Interviewer: How does an antibody grip a mostly helical surface where lysines and glutamates lie beside oily methionines and leucines?

Designer: It has to repay charged groups for the water they lose while fitting closely over the nonpolar ones. That is the problem on this target, an odorant binding protein from Ditrysia. The complexes we discuss are computer models, so every structure and binding outcome is predicted rather than measured.

Interviewer: The target sequence is: MTEEELKAEFTKHVMKCLKTNPVEMAELTNLQKLIVPQRNDVKCLLACAYKSEGLMTQDGLYNLEHAYKVAELTKNGDEKRLENGKKMSDLCSEVNKQKVSDGEKGCERAGLMFKCGVENAPKFGFKL

The starting antibody Fv is: VH: QITLKESGPTLVKPTQTLTLTCTFSGFSLDTYLTEESWIRQPPGKALEWLASIVGSKFNVYNPSLKSRLTVTKDTSKNQVVLTMTNMDPVDTATYYCARVDYIDGYYWGQGTLVTVSS VL: DIQMTQSPSSLSTSVGDRVTITCRASQDINKYLAWYQQKPGKAPKLLIYDADNLQSGVASRFSGSGSGTDFTFTISSLQPEDVATYFCQQTRRARWTFGQGTKLEIK

The predicted pose of the binder on its target:
């Protein structure tokens, strides 16, 4: 699985989630530009997308096992790339330790997950 | 009413490059996150996905054909273009374009038959 | 790639009969499966999305069920206009994959 395919898959999950989590079009443009969302409705859209894709559990937590499976699928024969994917996943799983006020909805944690990905992916050699 | 129409040559010689255009009517390609796709169907056979553009940004290709395929999107013309190099008689098929909008549904063009022969 | 295996490949039955077609995915695709009807010389027509949701404007005799790897498409009472090829598509991954189709005919 290529990085382009992974990004396309996540985008499709966001599109599916718009039916139950509508947001303004400008907010979708901002997400495509990797701007960390401030609005709760956008964070809830991300939570829906992460749950649908599997990176967030149904009870609103970062799913490290799923992240490891994605790292395996995207290593493309490069074991160093797999190692870096797992390291990034371990780093971003720390969002599970942060206190959030919305429990299993996961909207606040989804914002933290998106922020972690945007800030750290380049450090591990991944292009978003 | 949203419609899609494939256009391009119906007869291509082996080794030539095929260029197909999908023209969209009844909406703008730049107003919403959508997926535009190319699919083909050889006579009497199953559908085979070729390529997609997701969110006007991410191009994904069938891995078995990737070296031969390019898909581009021109929002000013409401068009998506497929280019497929080094055509062979086994590539004879009806070629469809499709658009997926998870709010409004799935839309398919009528298809265009492309025959590859000497 | 996620392989979609459809059964049967062809089916001949009578008007009014219940028709069942199955689709199996090589990997867990949750509920992300679509069913299509295709008549000769025509583009595919979407009938069912997300395994069990009827597309707007589609007759209620068509239904779908399943999740994970095993999916079922049903026509509750076959009508003459239902003669077509039916196929599934997984929508879980960015790469589209289709079942090989089931040709449905009337005896």
């Amino acid at each position: 699985m290529t990085e382009e395919e992974l990004k396309a898959e996540f985008t499709k999950h966001v599109m599916k989630c718009l039916k139950t989590n509508p947001v303004e079009m400008a907010e979708l443009t901002n997400l495509q530009k990797l701007i960390v969302p401030q609005r709760n409705d956008v964070k809830c859209l991300l939570a829906c997308a992460y749950k649908s894709e599997g990176l967030m559990t149904q009870d609103g937590l970062y799913n490290l096992e799923h992240a490891y499976k994605v790292a395996e699928l995207t290593k493309n024969g490069d074991e160093k790339r797999l190692e870096n994917g797992k390291k990034m996943s371990d780093l971003c799983s720390e969002v599970n330790k942060q206190k959030v006020s919305d429990g299993e909805k996961g909207c606040e944690r989804a914002g933290l997950m998106f922020k972690c990905g945007v800030e750290n992916a380049p450090k591990f050699g991944f292009k978003l | 009413q949203i419609t899609l129409k494939e256009s391009g040559p119906t007869l291509v010689k082996p080794t030539q490059t095929l260029t197909l255009t999908c023209t969209f009517s009844g909406f703008s390609l730049d107003t919403y996150l959508t997926e535009e796709s190319w699919i083909r169907q050889p006579p009497g056979k199953a559908l085979e996905w070729l390529a997609s553009i997701v969110g006007s940004k991410f191009n994904v290709y069938n891995p078995s054909l990737k070296s031969r395929l390019t898909v581009t999107k021109d929002t000013s013309k409401n068009q998506v273009v497929l280019t497929m190099t080094n055509m062979d008689p086994v590539d004879t098929a009806t070629y469809y374009c499709a658009r997926v909008d998870y709010i409004d549904g799935y839309y398919w063009g009528q298809g265009t038959l492309v025959t590859v022969s000497s | 790639d996620i392989q979609m295996t459809q059964s049967p490949s062809s089916l001949s039955t009578s008007v009014g009969d219940r028709v069942t077609i199955t689709c199996r995915a090589s990997q867990d695709i949750n509920k992300y499966l679509a069913w299509y009807q295709q008549k000769p010389g025509k583009a595919p027509k979407l009938l069912i999305y997300d395994a069990d949701n009827l597309q707007s404007g589609v007759a209620s005799r068509f239904s779908g069920s399943g999740s994970g790897t095993d999916f079922t498409f049903t026509i509750s009472s076959l009508q003459p206009e239902d003669v077509a090829t039916y196929f599934c598509q997984q929508t879980r991954r960015a790469r589209w994959t289709f079942g090989q189709g089931t040709k449905l005919e009337i005896k």

Numbering runs sequentially along each chain, and binder residues are marked heavy or light. Each design is compared with its parent, the best design so far. What happens with heavy V54->K and heavy V60->N, both in CDR-H2?

Designer: Computed binding goes down sharply. In the parent, heavy V54 rests against target A8, T11 and K12, and heavy V60 against target E5. The variant has no reliable pose. A lysine beside target K12 may be repelled, but I cannot separate the two swaps.

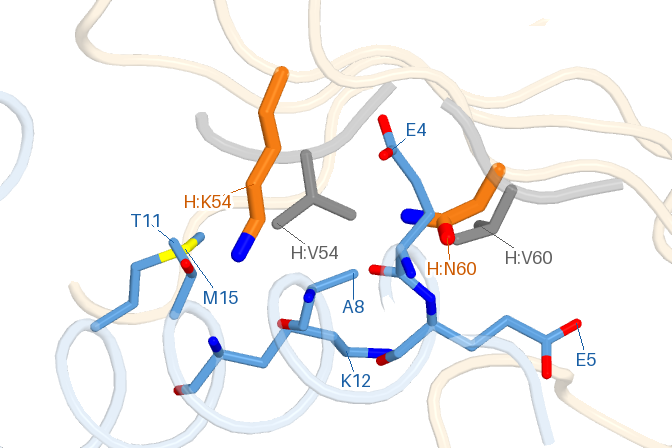
Heavy V54->K and V60->N overlaid on the parent's pose near target E5, A8, T11 and K12, with old side chains gray, new ones orange and target residues blue. The close-ups each come from a single predicted structure, whose polar contacts are dashed; the text goes by what most predictions agree on, which may be fewer bonds.

Interviewer: What about heavy V54->S with light A94->Q in CDR-L3?

Designer: Predicted binding is much weaker, and the placement is again uncertain. Light A94 normally sits against target E5 and E9, with a backbone hydrogen bond to E9. Glutamine might crowd that spot, while serine gives up much of the nonpolar surface of heavy V54. Either could be responsible.

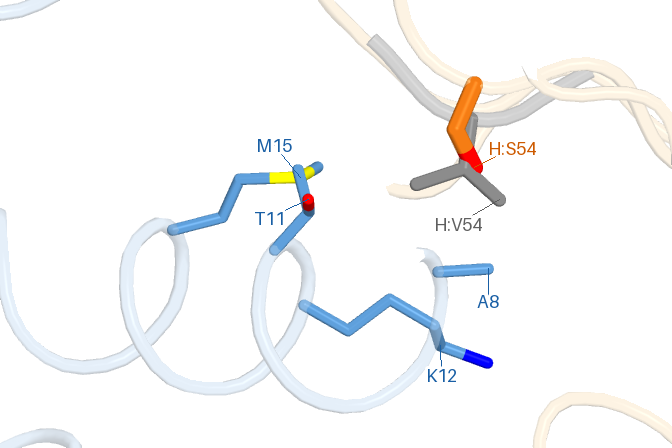
Heavy V54->S overlaid on the parent's pose beside target A8, T11, K12 and M15.

Interviewer: How does heavy I103->L fare in CDR-H3?

Designer: Predicted affinity stays about level, so the parent stands. Isoleucine only grazes target L18, whereas leucine, which branches farther from the backbone, lies against target L18 and K19. The added contact brings no clear benefit in this design.

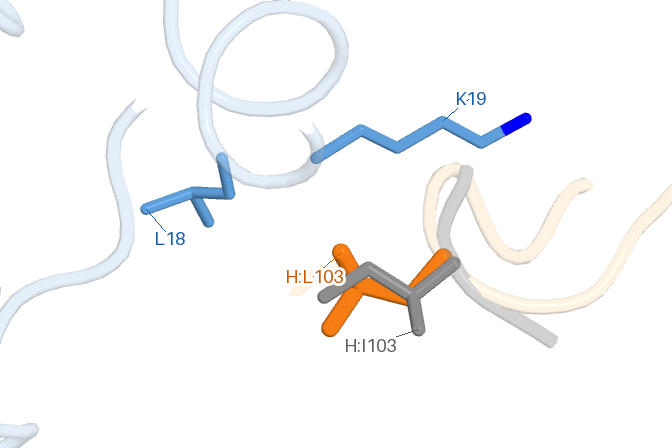
Heavy I103->L beside target L18 and K19.

Interviewer: And light Y32->H, in CDR-L1?

Designer: The predicted effect is neutral, and tyrosine stays. Its ring leans on target K16, and it hydrogen-bonds to target S52. Histidine replaces those interactions with a hydrogen bond to target K16, which looks like a roughly even trade.

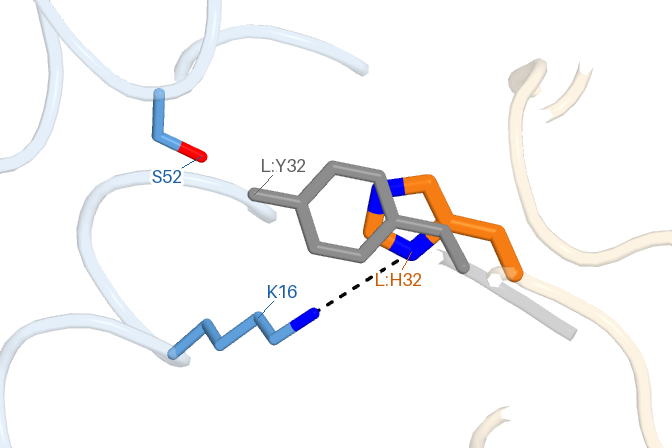
Light Y32->H with target K16 and S52.

Interviewer: Suppose heavy E35->Q in CDR-H1 comes with light R93->K in CDR-L3.

Designer: Predicted affinity falls steeply, with no trustworthy pose. In the parent, heavy E35 forms a salt bridge with target K12, while light R93 forms one with target E9 and touches target M1. Glutamine removes a charge; lysine keeps its charge but lacks arginine's broad, flat hydrogen-bonding group. Either pairing may suffer.

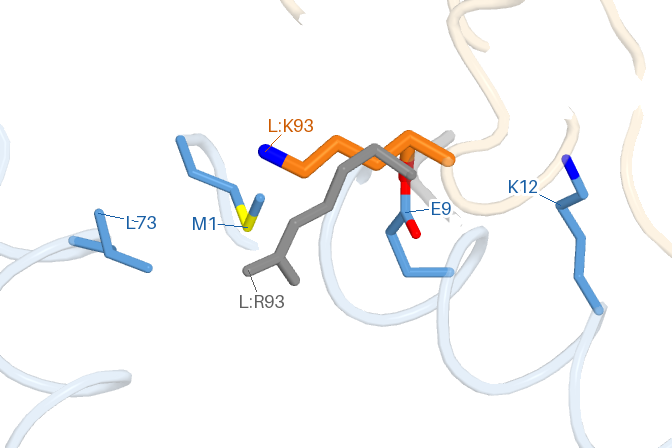
Light R93->K among target M1, E9, K12 and L73.

Interviewer: What does heavy E35->R do together with light R95->P in CDR-L3?

Designer: That design comes out far behind in the prediction. Its contacts are unresolved, but both swaps remove salt-bridge partners: heavy E35 for target K12, and light R95 for target E5. Arginine would also put positive charge beside the target lysine, and proline might reshape the light loop.

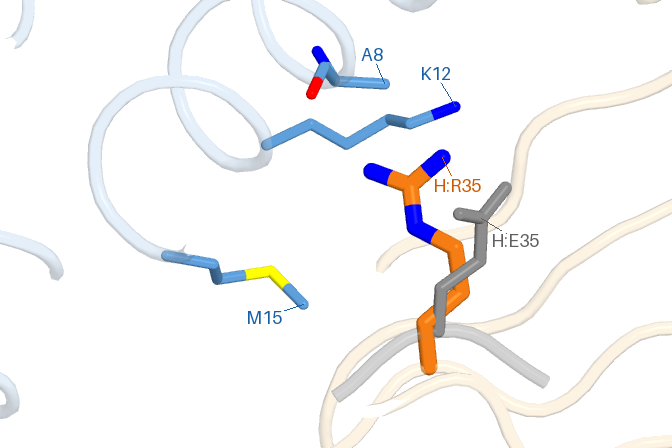
Heavy E35->R laid onto the parent's pose near target A8, K12 and M15.

Interviewer: Back in CDR-H2, what about heavy G55->P and heavy F58->Q?

Designer: The predicted effect is strongly negative, and no dependable complex emerges. The backbone of heavy G55 hydrogen-bonds to target Q32, and the ring of heavy F58 covers target E4, K7 and A8. Proline could strain that backbone, and glutamine gives up the aromatic face. Their shares of the loss are unknown.

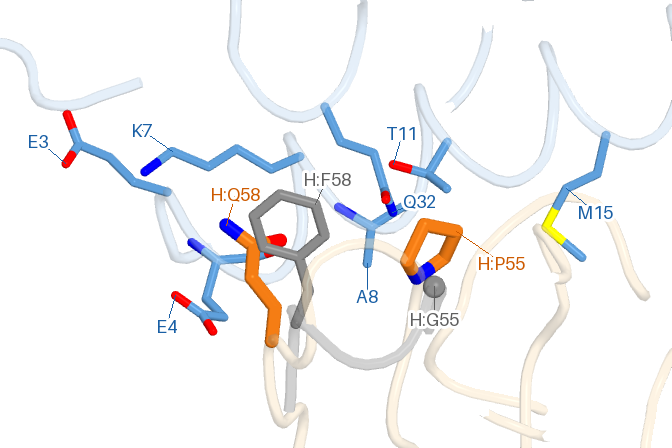
Heavy G55->P and F58->Q laid onto the parent's pose near target E4, K7, A8 and Q32.

Interviewer: And heavy G55->D by itself?

Designer: Computed binding hardly moves, so glycine remains. Aspartate still offers target Q32 a hydrogen bond and also meets target T11. The position can evidently hold a side chain, though this one offers no advantage.

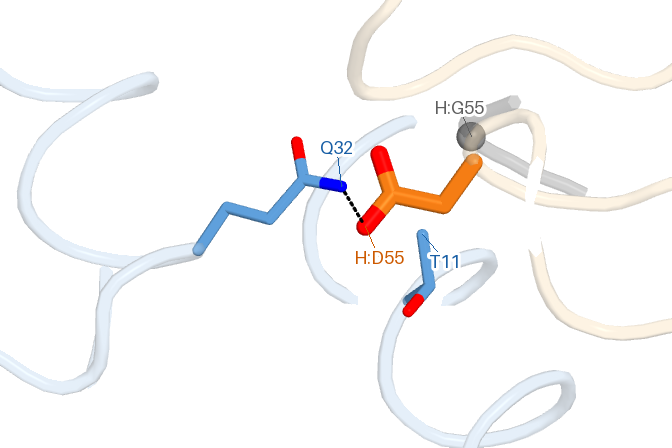
Heavy G55->D with target T11 and Q32.

Interviewer: What comes of heavy V60->Y?

Designer: Predicted binding is far weaker, and here a single swap is responsible. Valine fits against target E5, while the tyrosine variant cannot be placed with confidence. My inference is that there is too little room for the ring.

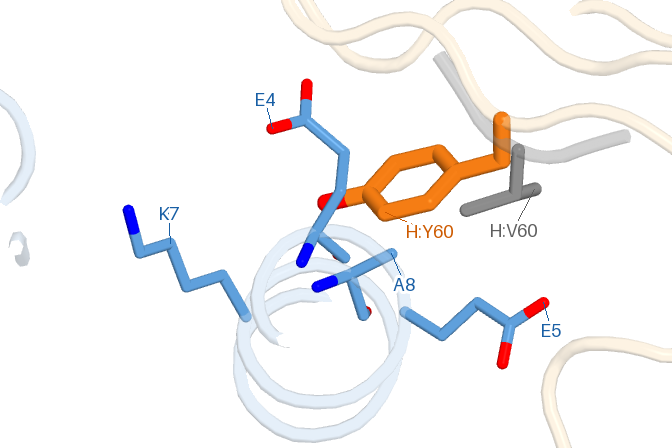
Heavy V60->Y superimposed on the parent's pose near target E4, E5, K7 and A8.

Interviewer: What if heavy V60->Y is paired with light R93->K?

Designer: Computed binding again goes far down, without a settled pose. The parent's contacts with target E5, M1 and E9 are at stake. Since the tyrosine alone is enough for a large loss, this says little about the lysine, except that it provides no rescue.

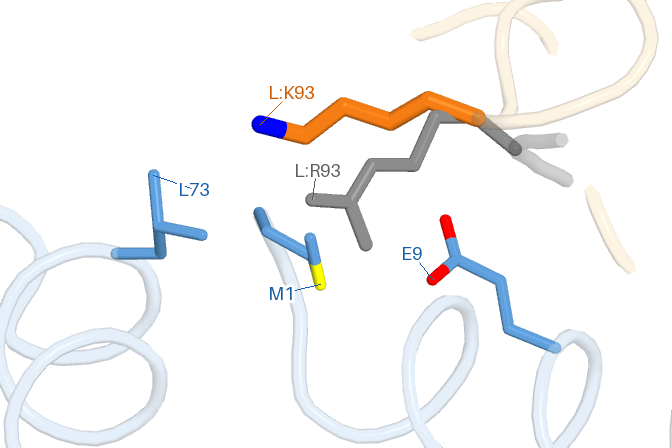
Light R93->K superimposed on the parent's pose near target M1, E9 and L73.

Interviewer: How about heavy Y32->L in CDR-H1?

Designer: Predicted affinity rises, and this design becomes the parent. Tyrosine lies against target M25 only, whereas leucine settles among target M25, L28, T29 and Q32. A branched aliphatic side chain probably follows this partly oily helical surface better than a flat ring with a polar tip.

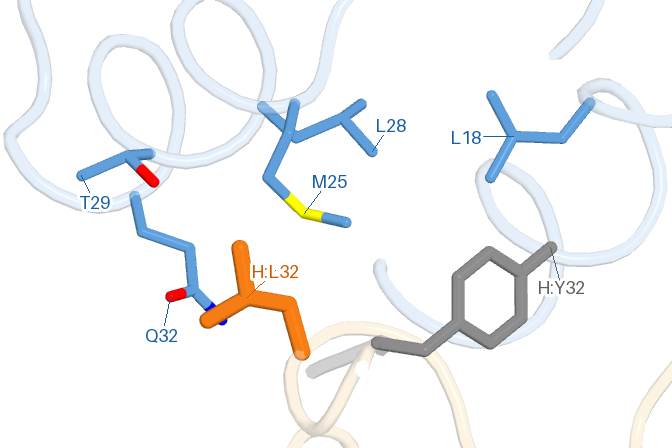
Heavy Y32->L among target L18, M25, L28, T29 and Q32.

Interviewer: From that parent, what does heavy V60->H do?

Designer: It comes out well behind in the prediction, a large loss. Valine here touches target E4 and E5; histidine leaves the pose undetermined. Like tyrosine, it is bulkier and more polar than valine. Asparagine is smaller than either but polar too, and appears in a losing pair, so both size and nonpolar character may matter.

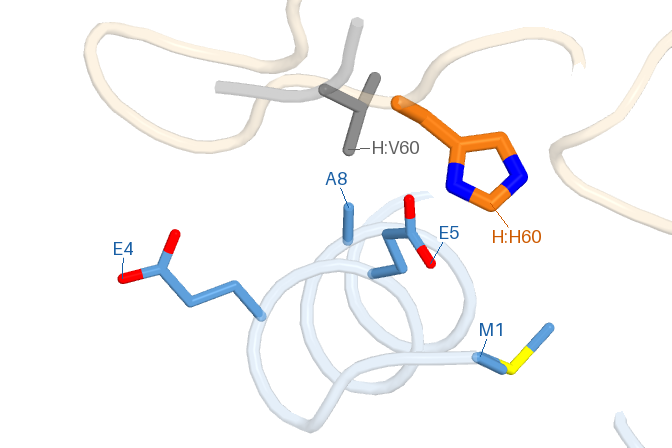
Heavy V60->H near target M1, E4, E5 and A8.

Interviewer: What happens with heavy L33->W in CDR-H1 and heavy V54->W?

Designer: Predicted affinity falls a long way. Heavy L33 contacts target M15, L18 and L28, and its replacement spreads across target T11, V14, M15, L28 and Q32. Heavy W54 keeps valine's neighbors. However, heavy E35 loses its packing and salt bridge with target K12, and heavy G55 loses its hydrogen bond to target Q32. Light R93 gains a backbone hydrogen bond to target K12, but the added bulk seems to disturb more than it supplies.

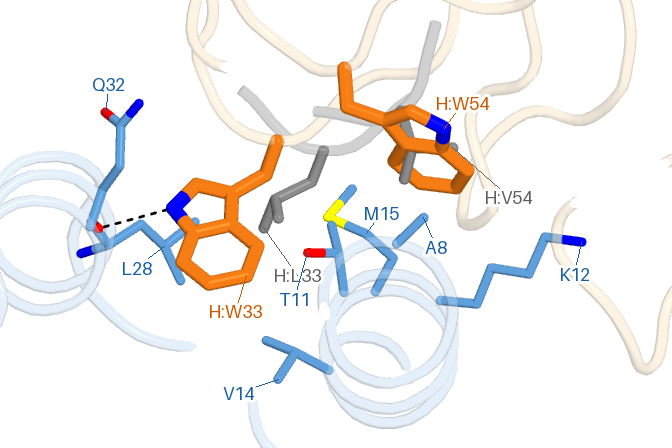
Heavy L33->W and V54->W with target A8, T11, K12, V14, M15, L28 and Q32.

Interviewer: And heavy F58->W with light R92->Y in CDR-L3?

Designer: Computed binding goes up, and both swaps enter the parent. Heavy W58 still covers target E4, K7 and A8, and adds a hydrogen bond to target T11, which phenylalanine's ring cannot donate. Light R92 merely brushes target E9, H13, E53 and H66. Tyrosine there lies against target H13 and E53, hydrogen-bonding through its own backbone to the former and reaching the backbone of the latter.

Elsewhere, light N30 gains a hydrogen bond to the backbone of target S52, light Y32 closes against that serine, and heavy L33 meets target M25. Heavy E35 and V54 stop packing against target K12, and heavy G55 releases target Q32. Aromatics that also hydrogen-bond plausibly suit these mixed surfaces, but neither swap can take the credit alone.

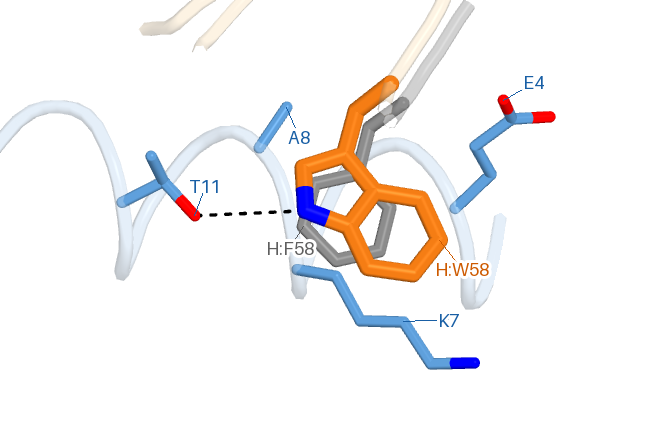
Heavy F58->W with target E4, K7, A8 and T11.

Interviewer: What does heavy L32->I change?

Designer: Predicted binding is essentially unchanged, and leucine stays. In this parent, leucine lies against just target M25. Isoleucine also reaches target L28 and Q32, but neighboring heavy L33 loses target L18. Those shifts may cancel.

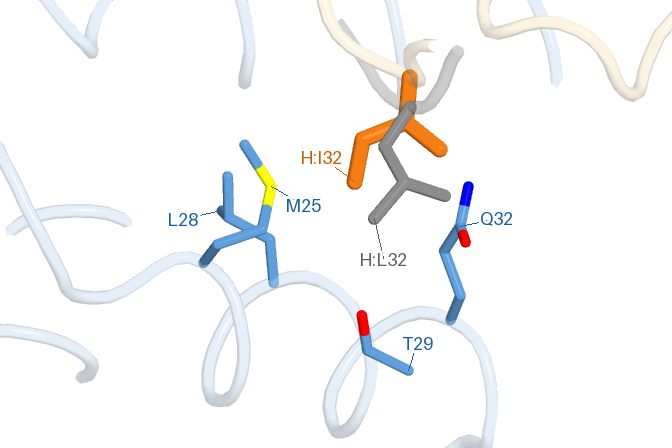
Heavy L32->I beside target M25, L28, T29 and Q32.

Interviewer: How do heavy L33->T and heavy I103->L fare together?

Designer: The predicted effect is positive, and both are carried forward. Heavy L33 touches target L18, M25 and L28, while the smaller threonine keeps only L18. Heavy L103 turns isoleucine's glancing contact with target L18 and K19 into close packing. That swap alone is neutral in the starting design, so the gain might come from threonine, the combination or the changed surroundings. The contacts don't settle it.

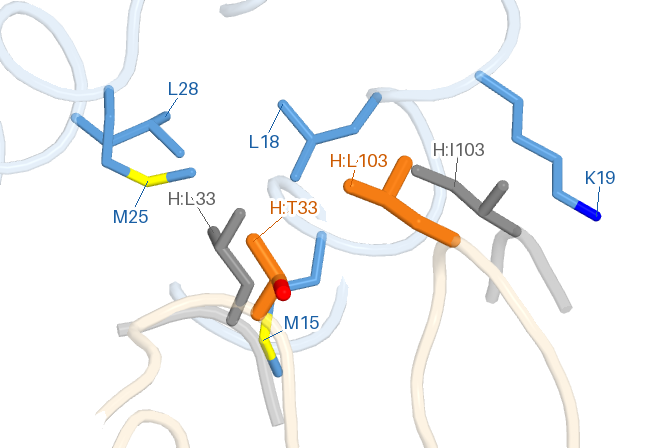
Heavy L33->T and I103->L with target M15, L18, K19, M25 and L28.

Interviewer: What about light Y32->E?

Designer: Predicted binding is weaker, so tyrosine is retained. Glutamate forms a salt bridge with target K16, but gives up the ring's packing against target H13, K16 and S52, and the hydrogen bond to that serine. Light N30 also loses target S52, and light Y92 loses target H13, although heavy G55 regains target Q32. The ring may support a local network that a charge pair cannot replace, which would fit histidine being tolerated earlier.

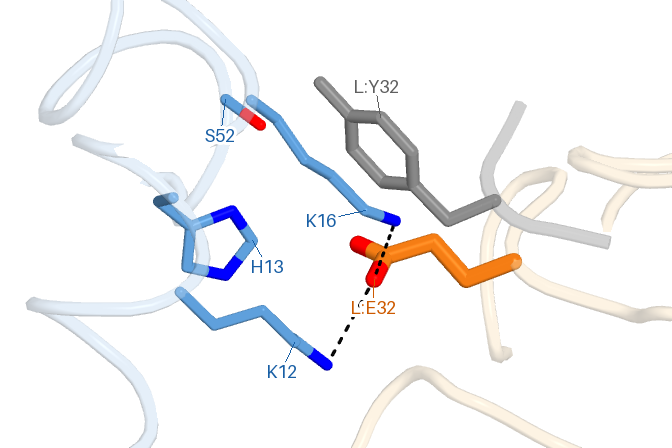
Light Y32->E near target K12, H13, K16 and S52.

Interviewer: Which design is best overall?

Designer: The one carrying heavy Y32->L, L33->T, F58->W and I103->L, with light R92->Y. It comes out far ahead of the start in the prediction, and its interface is modeled with confidence.

Its sequence is: VH: QITLKESGPTLVKPTQTLTLTCTFSGFSLDTLTTEESWIRQPPGKALEWLASIVGSKWNVYNPSLKSRLTVTKDTSKNQVVLTMTNMDPVDTATYYCARVDYLDGYYWGQGTLVTVSS VL: DIQMTQSPSSLSTSVGDRVTITCRASQDINKYLAWYQQKPGKAPKLLIYDADNLQSGVASRFSGSGSGTDFTFTISSLQPEDVATYFCQQTYRARWTFGQGTKLEIK

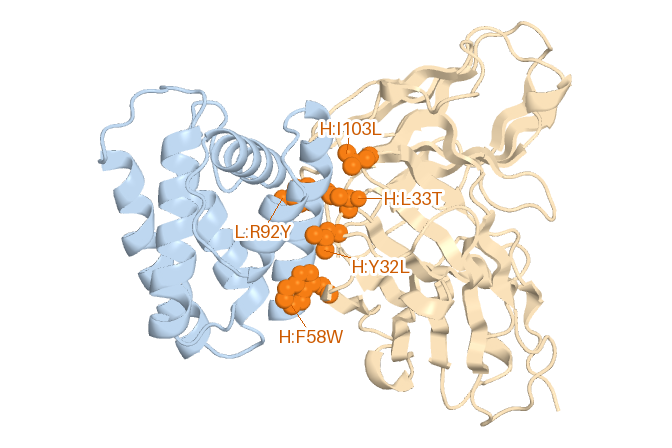
The whole final complex, with the target pale blue, the binder pale orange and side chains that differ from the start as orange spheres.

Interviewer: So what does this target want from a binder?

Designer: The predictions favor matched charges along the target's first helix: heavy E35 opposite target K12, light R93 opposite target E9, and light R95 opposite target E5. Their importance is inferred, since none is swapped alone. Compact residues sit close by, with heavy V60 on target E5, heavy V54 on target A8 and T11, and light A94 on target E9.

They also favor a branched aliphatic side chain at heavy 32, facing target M25, L28 and T29, and heavy T33 and L103 together around target L18. Aromatics that can hydrogen-bond suit the mixed surfaces: heavy W58 at target T11, light Y92 at target H13 and E53, and light Y32 at target K16 and S52. Heavy Y102, never varied, covers target M15 and K16.

The predictions argue most directly against tyrosine or histidine at heavy 60 and glutamate at light 32. With less certainty about individual swaps, they also disfavor tryptophans at heavy 33 and 54 together, prolines at heavy 55 or light 95, and removing the charges that face the target's first helix.